The target was Nuclear receptor 2C2-associated protein.

Target sequence: MIHSLVCPETVSRVSSVLNRNTRQFGKKHLFDQEEETCWNSDQGPSQWVVLQFPQRVCVSQLQIQFQGGFSSRQGHLEGSQRGEALRNIVVFYPKDDNSLQTFPVPPTEVDQLKVTFEDTTDLFGRVVIYHLRVLGRKAV

Starting minibinder sequence: MTFLEFAKKMLRELESRKEKSPADELLIELLKFHISFLESNPDMSPEERAEVDAIYLEAIKNILKRSGDEELIRMLKEYQ

A model of the two together, with the target as the first chain:
Amino acid sequence: MIHSLVCPETVSRVSSVLNRNTRQFGKKHLFDQEEETCWNSDQGPSQWVVLQFPQRVCVSQLQIQFQGGFSSRQGHLEGSQRGEALRNIVVFYPKDDNSLQTFPVPPTEVDQLKVTFEDTTDLFGRVVIYHLRVLGRKAV
Amino acid sequence: MTFLEFAKKMLRELESRKEKSPADELLIELLKFHISFLESNPDMSPEERAEVDAIYLEAIKNILKRSGDEELIRMLKEYQ
């Protein structure tokens, strides 16, 4: 059975936070399961999230909920295992709306993921994301 | 009323609230950014301004559609 792979030991980083206001708009809001809170990036040519898992995982699905108007038309998922360069896993194409969207991922063993959002709906390259869910299984 | 005037009116309403929801805070930052952008770019052509305004109007609509804030939705309908 697939399940959420992000846990309290998962280390996360994001490309930017609007006005560096991490309390209101920071990365923790991607994973806190609160419906009204979000990560709000600053402006830029692309935005990204990096996840480092405490153990190897097999990723098989992403779920992403944007704020309509601050979405990405093209996303890239990359991953690696300890000490290796990031490798492309999949390119996906979100819709610009408020729905929780599901993207299949070829099952891939990694301990680090990078999700990059490009071709943003916002003219200044900002994204607003209420939930980012990474689903799969722990690797042994 | 221009979109800039509407944006400032909505910002004043939001900033006057004693308690602000996360949706209120998102709208405040969006409106501040748009107002600052327009005021920093006074020489923008009418076509460019209309394009930028339309993008921010659509973003406001999407935020309000999600939040369901009826006071702000009424304010938006009156502008349109």

All structures and binding effects described here came from computation, not measurement.

## A59→M and I63→K

The first candidate changed two residues on binder helix 3: A59, which lay against target F70, and I63, which met target Q67. The pair seemed to hurt predicted binding badly relative to the starting design, which remained the parent, the best design so far. No reliable complex could be modelled. Crowding by methionine or burial of the lysine charge could have been responsible.

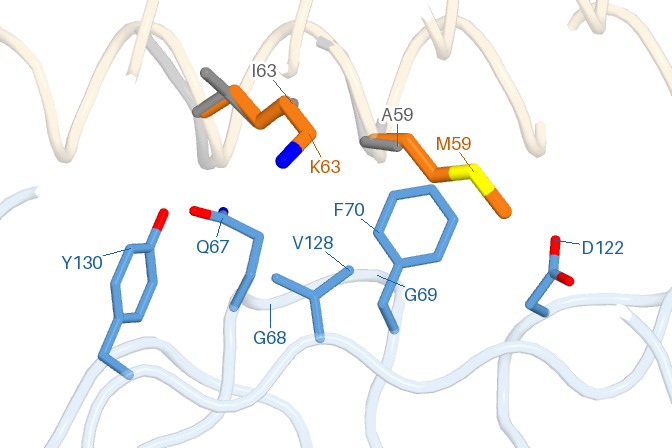
A59→M and I63→K overlaid on the parent's pose, with old side chains gray, new ones orange and target residues, including Q67 and F70, blue. Dashes in these pictures mark polar contacts in a single prediction; a bond that most other predictions lack is treated as absent in the text.

## R66→K

On helix 3, binder R66 hydrogen-bonded to the backbone of target E35 and rested on target Y130. With R66→K, the binder was predicted to perform like the parent, and arginine stayed. Lysine kept both contacts, suggesting that another long, positive side chain could fill the role.

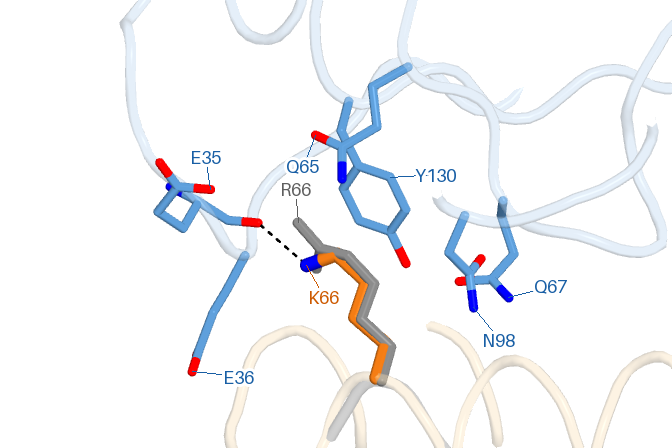
R66→K near target E35, E36 and Y130.

## E25→H

Binder E25, on helix 2, touched target Q24. The candidate bearing E25→H was predicted to stick better than the parent, and replaced it. Histidine kept Q24 and also reached target F25, probably because its flat ring suited an aromatic neighbor better than a carboxylate did.

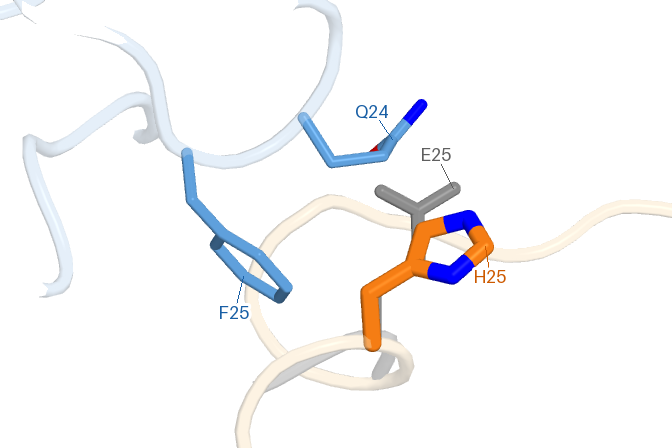
E25→H beside target Q24 and F25.

## E58→Y

Binder E58, on helix 3, had no consistent contact with the target. E58→Y made the modelled hold much tighter and was carried forward. Tyrosine lay against target G69 and hydrogen-bonded to the backbone of target D96. Glycine leaves a loop's backbone accessible, which likely gave the ring a surface to settle on.

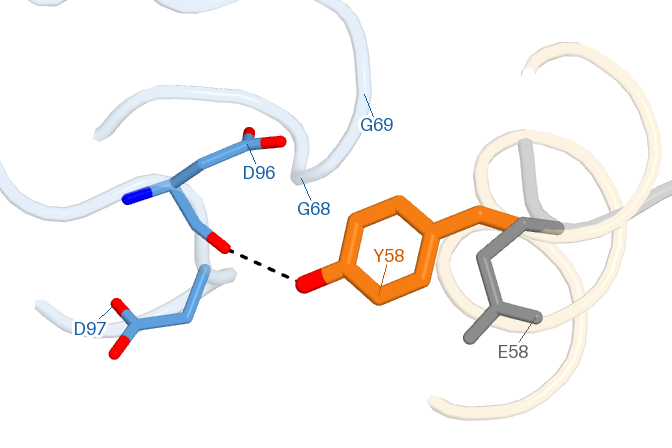
E58→Y near target G69 and D96.

## L26→D and E29→D

On helix 2, binder L26 contacted target Q67 and V128, while binder E29 lay along target L18 and F25 and hydrogen-bonded to N19. Predicted binding after both became aspartate was far weaker, and the parent stood. The candidate had no dependable bound structure. A charge beside nonpolar V128, or too short a reach toward N19, may have contributed, but the effects were not separated.

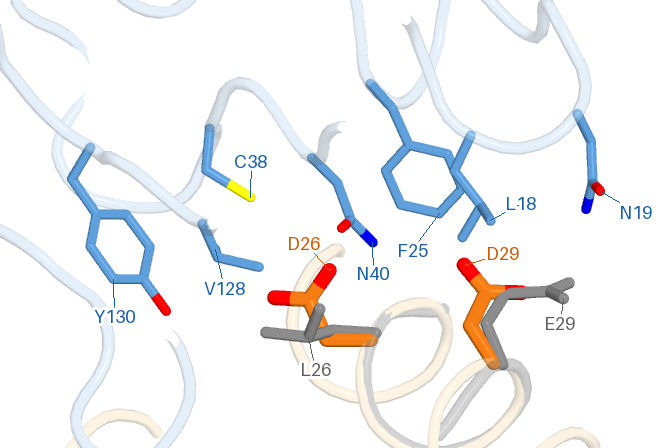
L26→D and E29→D overlaid on the parent's pose, near target L18, N19, F25 and V128.

## L30→D

Binder L30, on helix 2, leaned on target F70. L30→D was predicted to benefit binding and entered the parent. Aspartate still touched F70 and formed a salt bridge with target R126, despite the nearby negative charge of target D122. Binder Y56 gained contact with target L123 and F124, and binder I63 with F70. The smaller, polar residue may have let helix 3 settle closer.

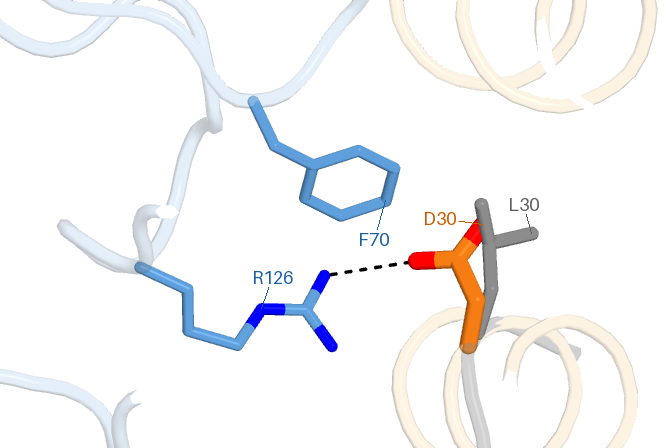
L30→D with target F70 and R126.

## F33→M

Binder F33, on helix 2, sat among target L18, F124 and R126. F33→M seemed to do little to predicted binding and was not kept. Methionine held on to F124 and R126 and traded L18 for target Q43, so a flexible nonpolar chain apparently could stand in for the ring.

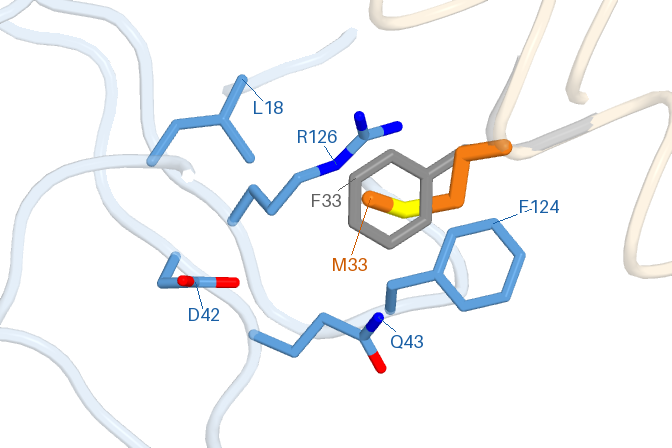
F33→M among target L18, Q43, F124 and R126.

## R66→H

In this parent, binder R66 engaged target E35 through a salt bridge and a bond to its backbone, and touched target N98 and Y130. With R66→H, the candidate fell far short of the parent in the prediction and was dropped. Histidine kept only Y130, and binder L26, V52 and N62 also lost contacts. Shorter than arginine or lysine and mostly neutral, it probably could neither reach nor attract E35.

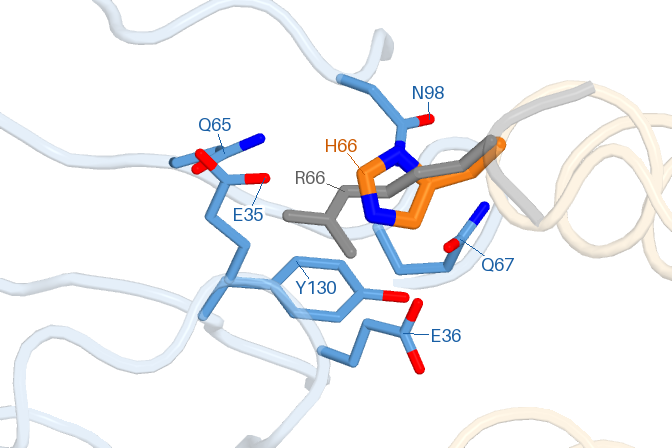
R66→H near target E35, N98 and Y130.

## F3→Y and K65→E

Binder F3, on helix 1, made no lasting target contact, and binder K65, on helix 3, only grazed target N98. The candidate bearing F3→Y and K65→E was expected to stick less well than the parent and was set aside. Both positions remained peripheral, while binder F33 picked up target Q43. The contacts did not explain the decline.

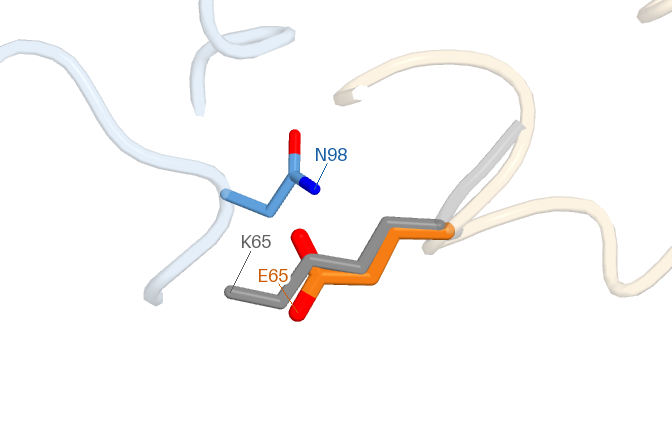
K65→E beside target N98.

## N62→H

Binder N62, on helix 3, made backbone hydrogen bonds with target Q67 and N98 and lay against G68. N62→H left the computed hold about as tight as before, so asparagine stayed. Histidine preserved those interactions and added packing against N98, which apparently mattered little.

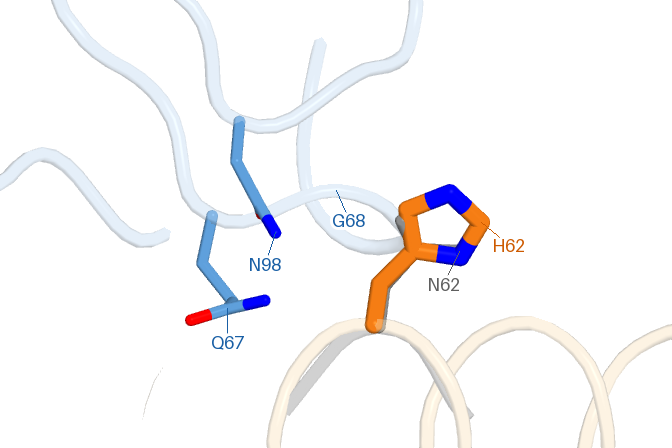
N62→H with target Q67, G68 and N98.

## I63→Y

Binder I63 now fitted against target Q67 and F70. Modelled binding after I63→Y was much weaker, and isoleucine was retained. Tyrosine touched only Q67. On helix 2, binder L26 changed partners, H25 lost target F25, and E29 lost target L18. The ring was probably too bulky, shifting the binder on the target.

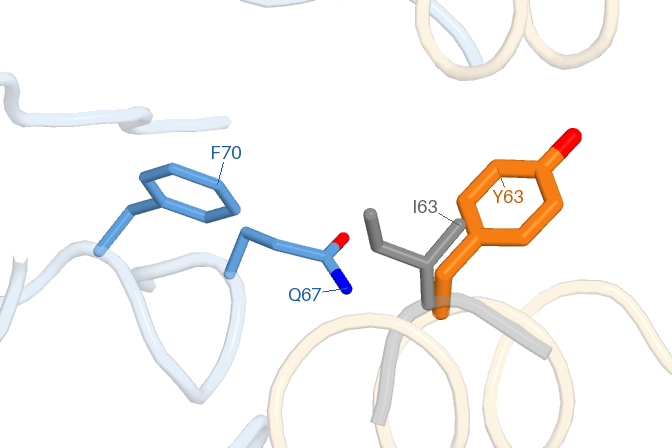
I63→Y beside target Q67 and F70.

## F33→Y

This substitution added a hydroxyl to binder F33, whose ring met target L18, F124 and R126. It was predicted to be roughly neutral for binding and was not adopted. Tyrosine kept those contacts and hydrogen-bonded to target D42. The new bond may only have repaid the cost of taking the polar groups out of water.

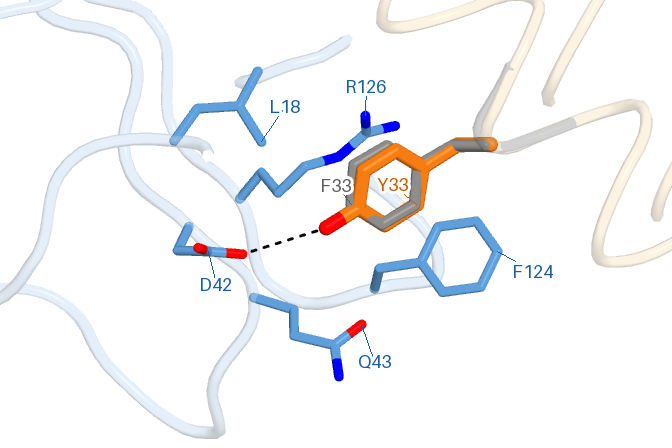
F33→Y among target L18, D42, F124 and R126.

## D30→Y

Binder D30 touched target F70 and paired with target R126. D30→Y appeared to hurt predicted binding severely and was discarded. Tyrosine contacted target F70, R126 and V128, but the salt bridge disappeared, and binder F33, Y56 and I63 lost target L18, L123 and F70, respectively. The large ring likely wedged the surfaces apart.

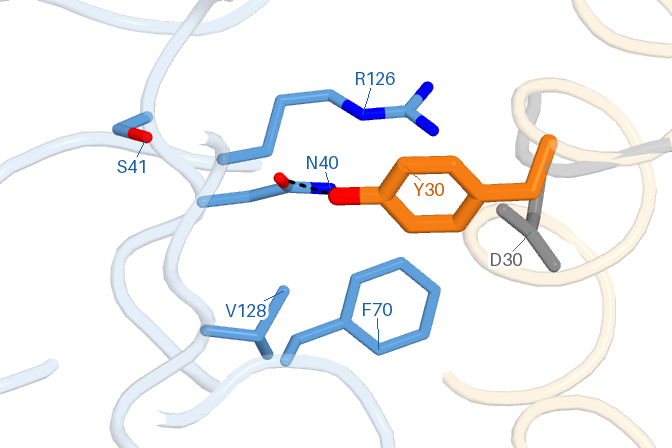
D30→Y near target F70, R126 and V128.

## D30→Q and Y58→S

This candidate replaced binder D30, beside target F70 and R126, and binder Y58, which engaged target G69 and D96. It was predicted to underperform the parent by a wide margin and went no further. Glutamine kept F70 and hydrogen-bonded to R126, serine made no stable contact, and binder H25, L26 and F33 lost some packing. Removing the previously helpful tyrosine was a plausible cause, though the longer residue at 30 could also have contributed.

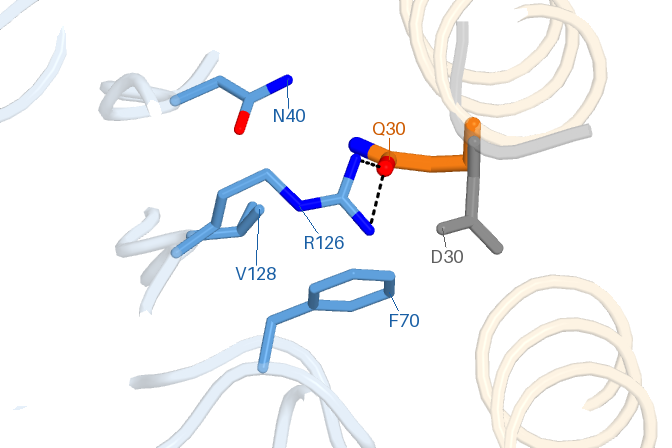
D30→Q near target N40, F70 and R126.

## D30→S

Serine removed the charge through which binder D30, next to target F70, paired with target R126. The candidate was predicted to stick about as well as the parent, which kept aspartate. Serine only brushed F70 and R126, and binder I63 lost F70. The salt bridge thus looked dispensable, and being small and polar probably mattered more here than being charged.

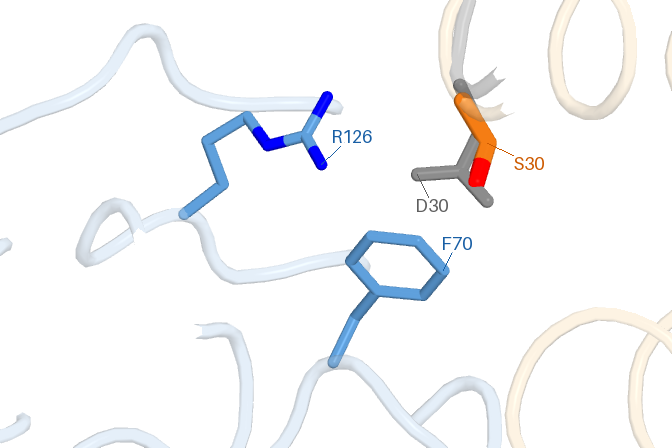
D30→S with target F70 and R126.

## Y56→F and K65→E

On helix 3, binder Y56 rested on target L123 and F124, while binder K65 skimmed target N98. Together, Y56→F and K65→E tightened the predicted hold, and both joined the parent. Each position kept its partners, while binder F33 gained target Q43 and binder V52 lost L123. Shedding a hydroxyl may have suited the nonpolar patch, but neither substitution was assessed alone, so the credit could not be assigned.

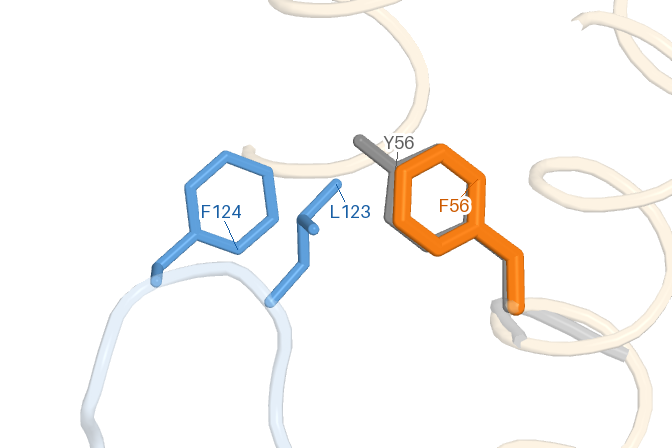
Y56→F beside target L123 and F124.

## P22→K

Binder P22, on helix 2, sat against target E36 and T37. Computed binding after P22→K was weaker, so proline stayed. Lysine kept both contacts and hydrogen-bonded to target Q24, but binder H25 lost target F25, binder L26 lost target Q67, and binder Y58 moved its bond from the backbone of target D96 to the side chain. Proline's rigidity may have helped position the helix.

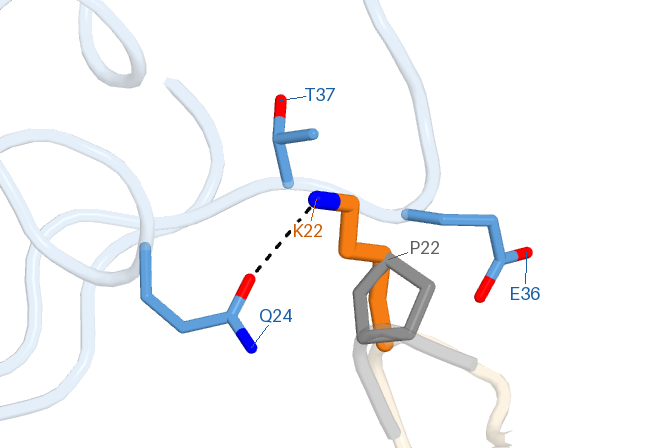
P22→K near target Q24, E36 and T37.

## E29→K

This substitution reversed the charge of binder E29, which lay along target L18 and F25 and hydrogen-bonded to N19. It was predicted to be highly detrimental to binding and was not kept. Lysine preserved the packing but lost the bond. Binder P22 also lost target T37, although binder R66 gained a salt bridge with target E35. The position probably needed a hydrogen-bond acceptor long enough to reach N19.

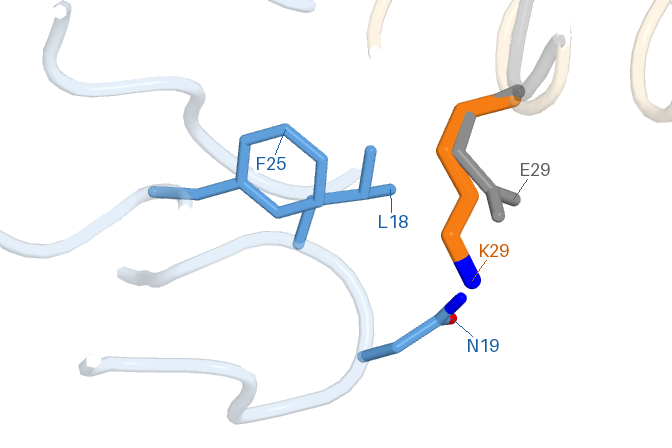
E29→K with target L18, N19 and F25.

## The resulting design

The best design carried E25→H, L30→D, Y56→F, E58→Y and K65→E, and was predicted to bind far better than the start.

Final sequence: MTFLEFAKKMLRELESRKEKSPADHLLIEDLKFHISFLESNPDMSPEERAEVDAIFLYAIKNILERSGDEELIRMLKEYQ

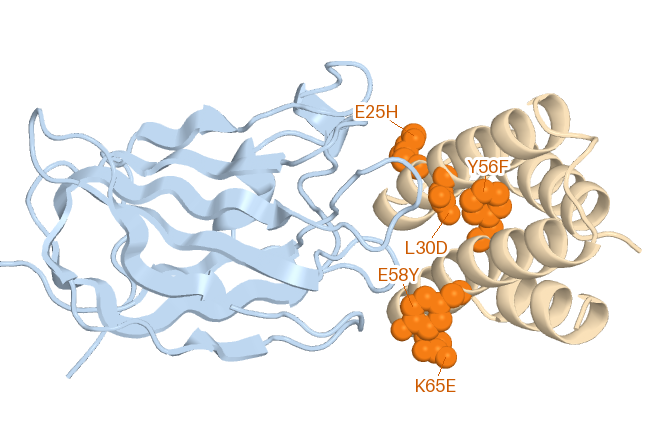
The whole final complex, with the target pale blue, the binder pale orange and side chains that differ from the start shown as orange spheres.

## What the predictions favored

Binder helices 2 and 3 carried the interface, mostly against target loops. On helix 2, the predictions favored proline at 22, histidine at 25 against target Q24 and F25, and glutamate at 29 reaching target N19. Position 30 suited a small polar residue, aspartate or serine, beside target F70 and R126, while 33 accepted phenylalanine, tyrosine or methionine. Binder L26 and F37 supplied nonpolar packing, though L26 was changed only in a pair and F37 never.

On helix 3, they favored tyrosine at 58 against target G69 and D96, isoleucine at 63 by target Q67 and F70, and arginine or lysine at 66 reaching target E35. Asparagine and histidine both served at 62. The best design also had phenylalanine at 56 on target L123 and F124, and a small alanine at 59 on F70, both supported only by paired substitutions.

The substitutions to avoid were bulky tyrosine at binder position 30 or 63, lysine at 22 or 29, and histidine at 66. The predictions also disfavored the pairs A59→M with I63→K, L26→D with E29→D, D30→Q with Y58→S, and F3→Y with K65→E.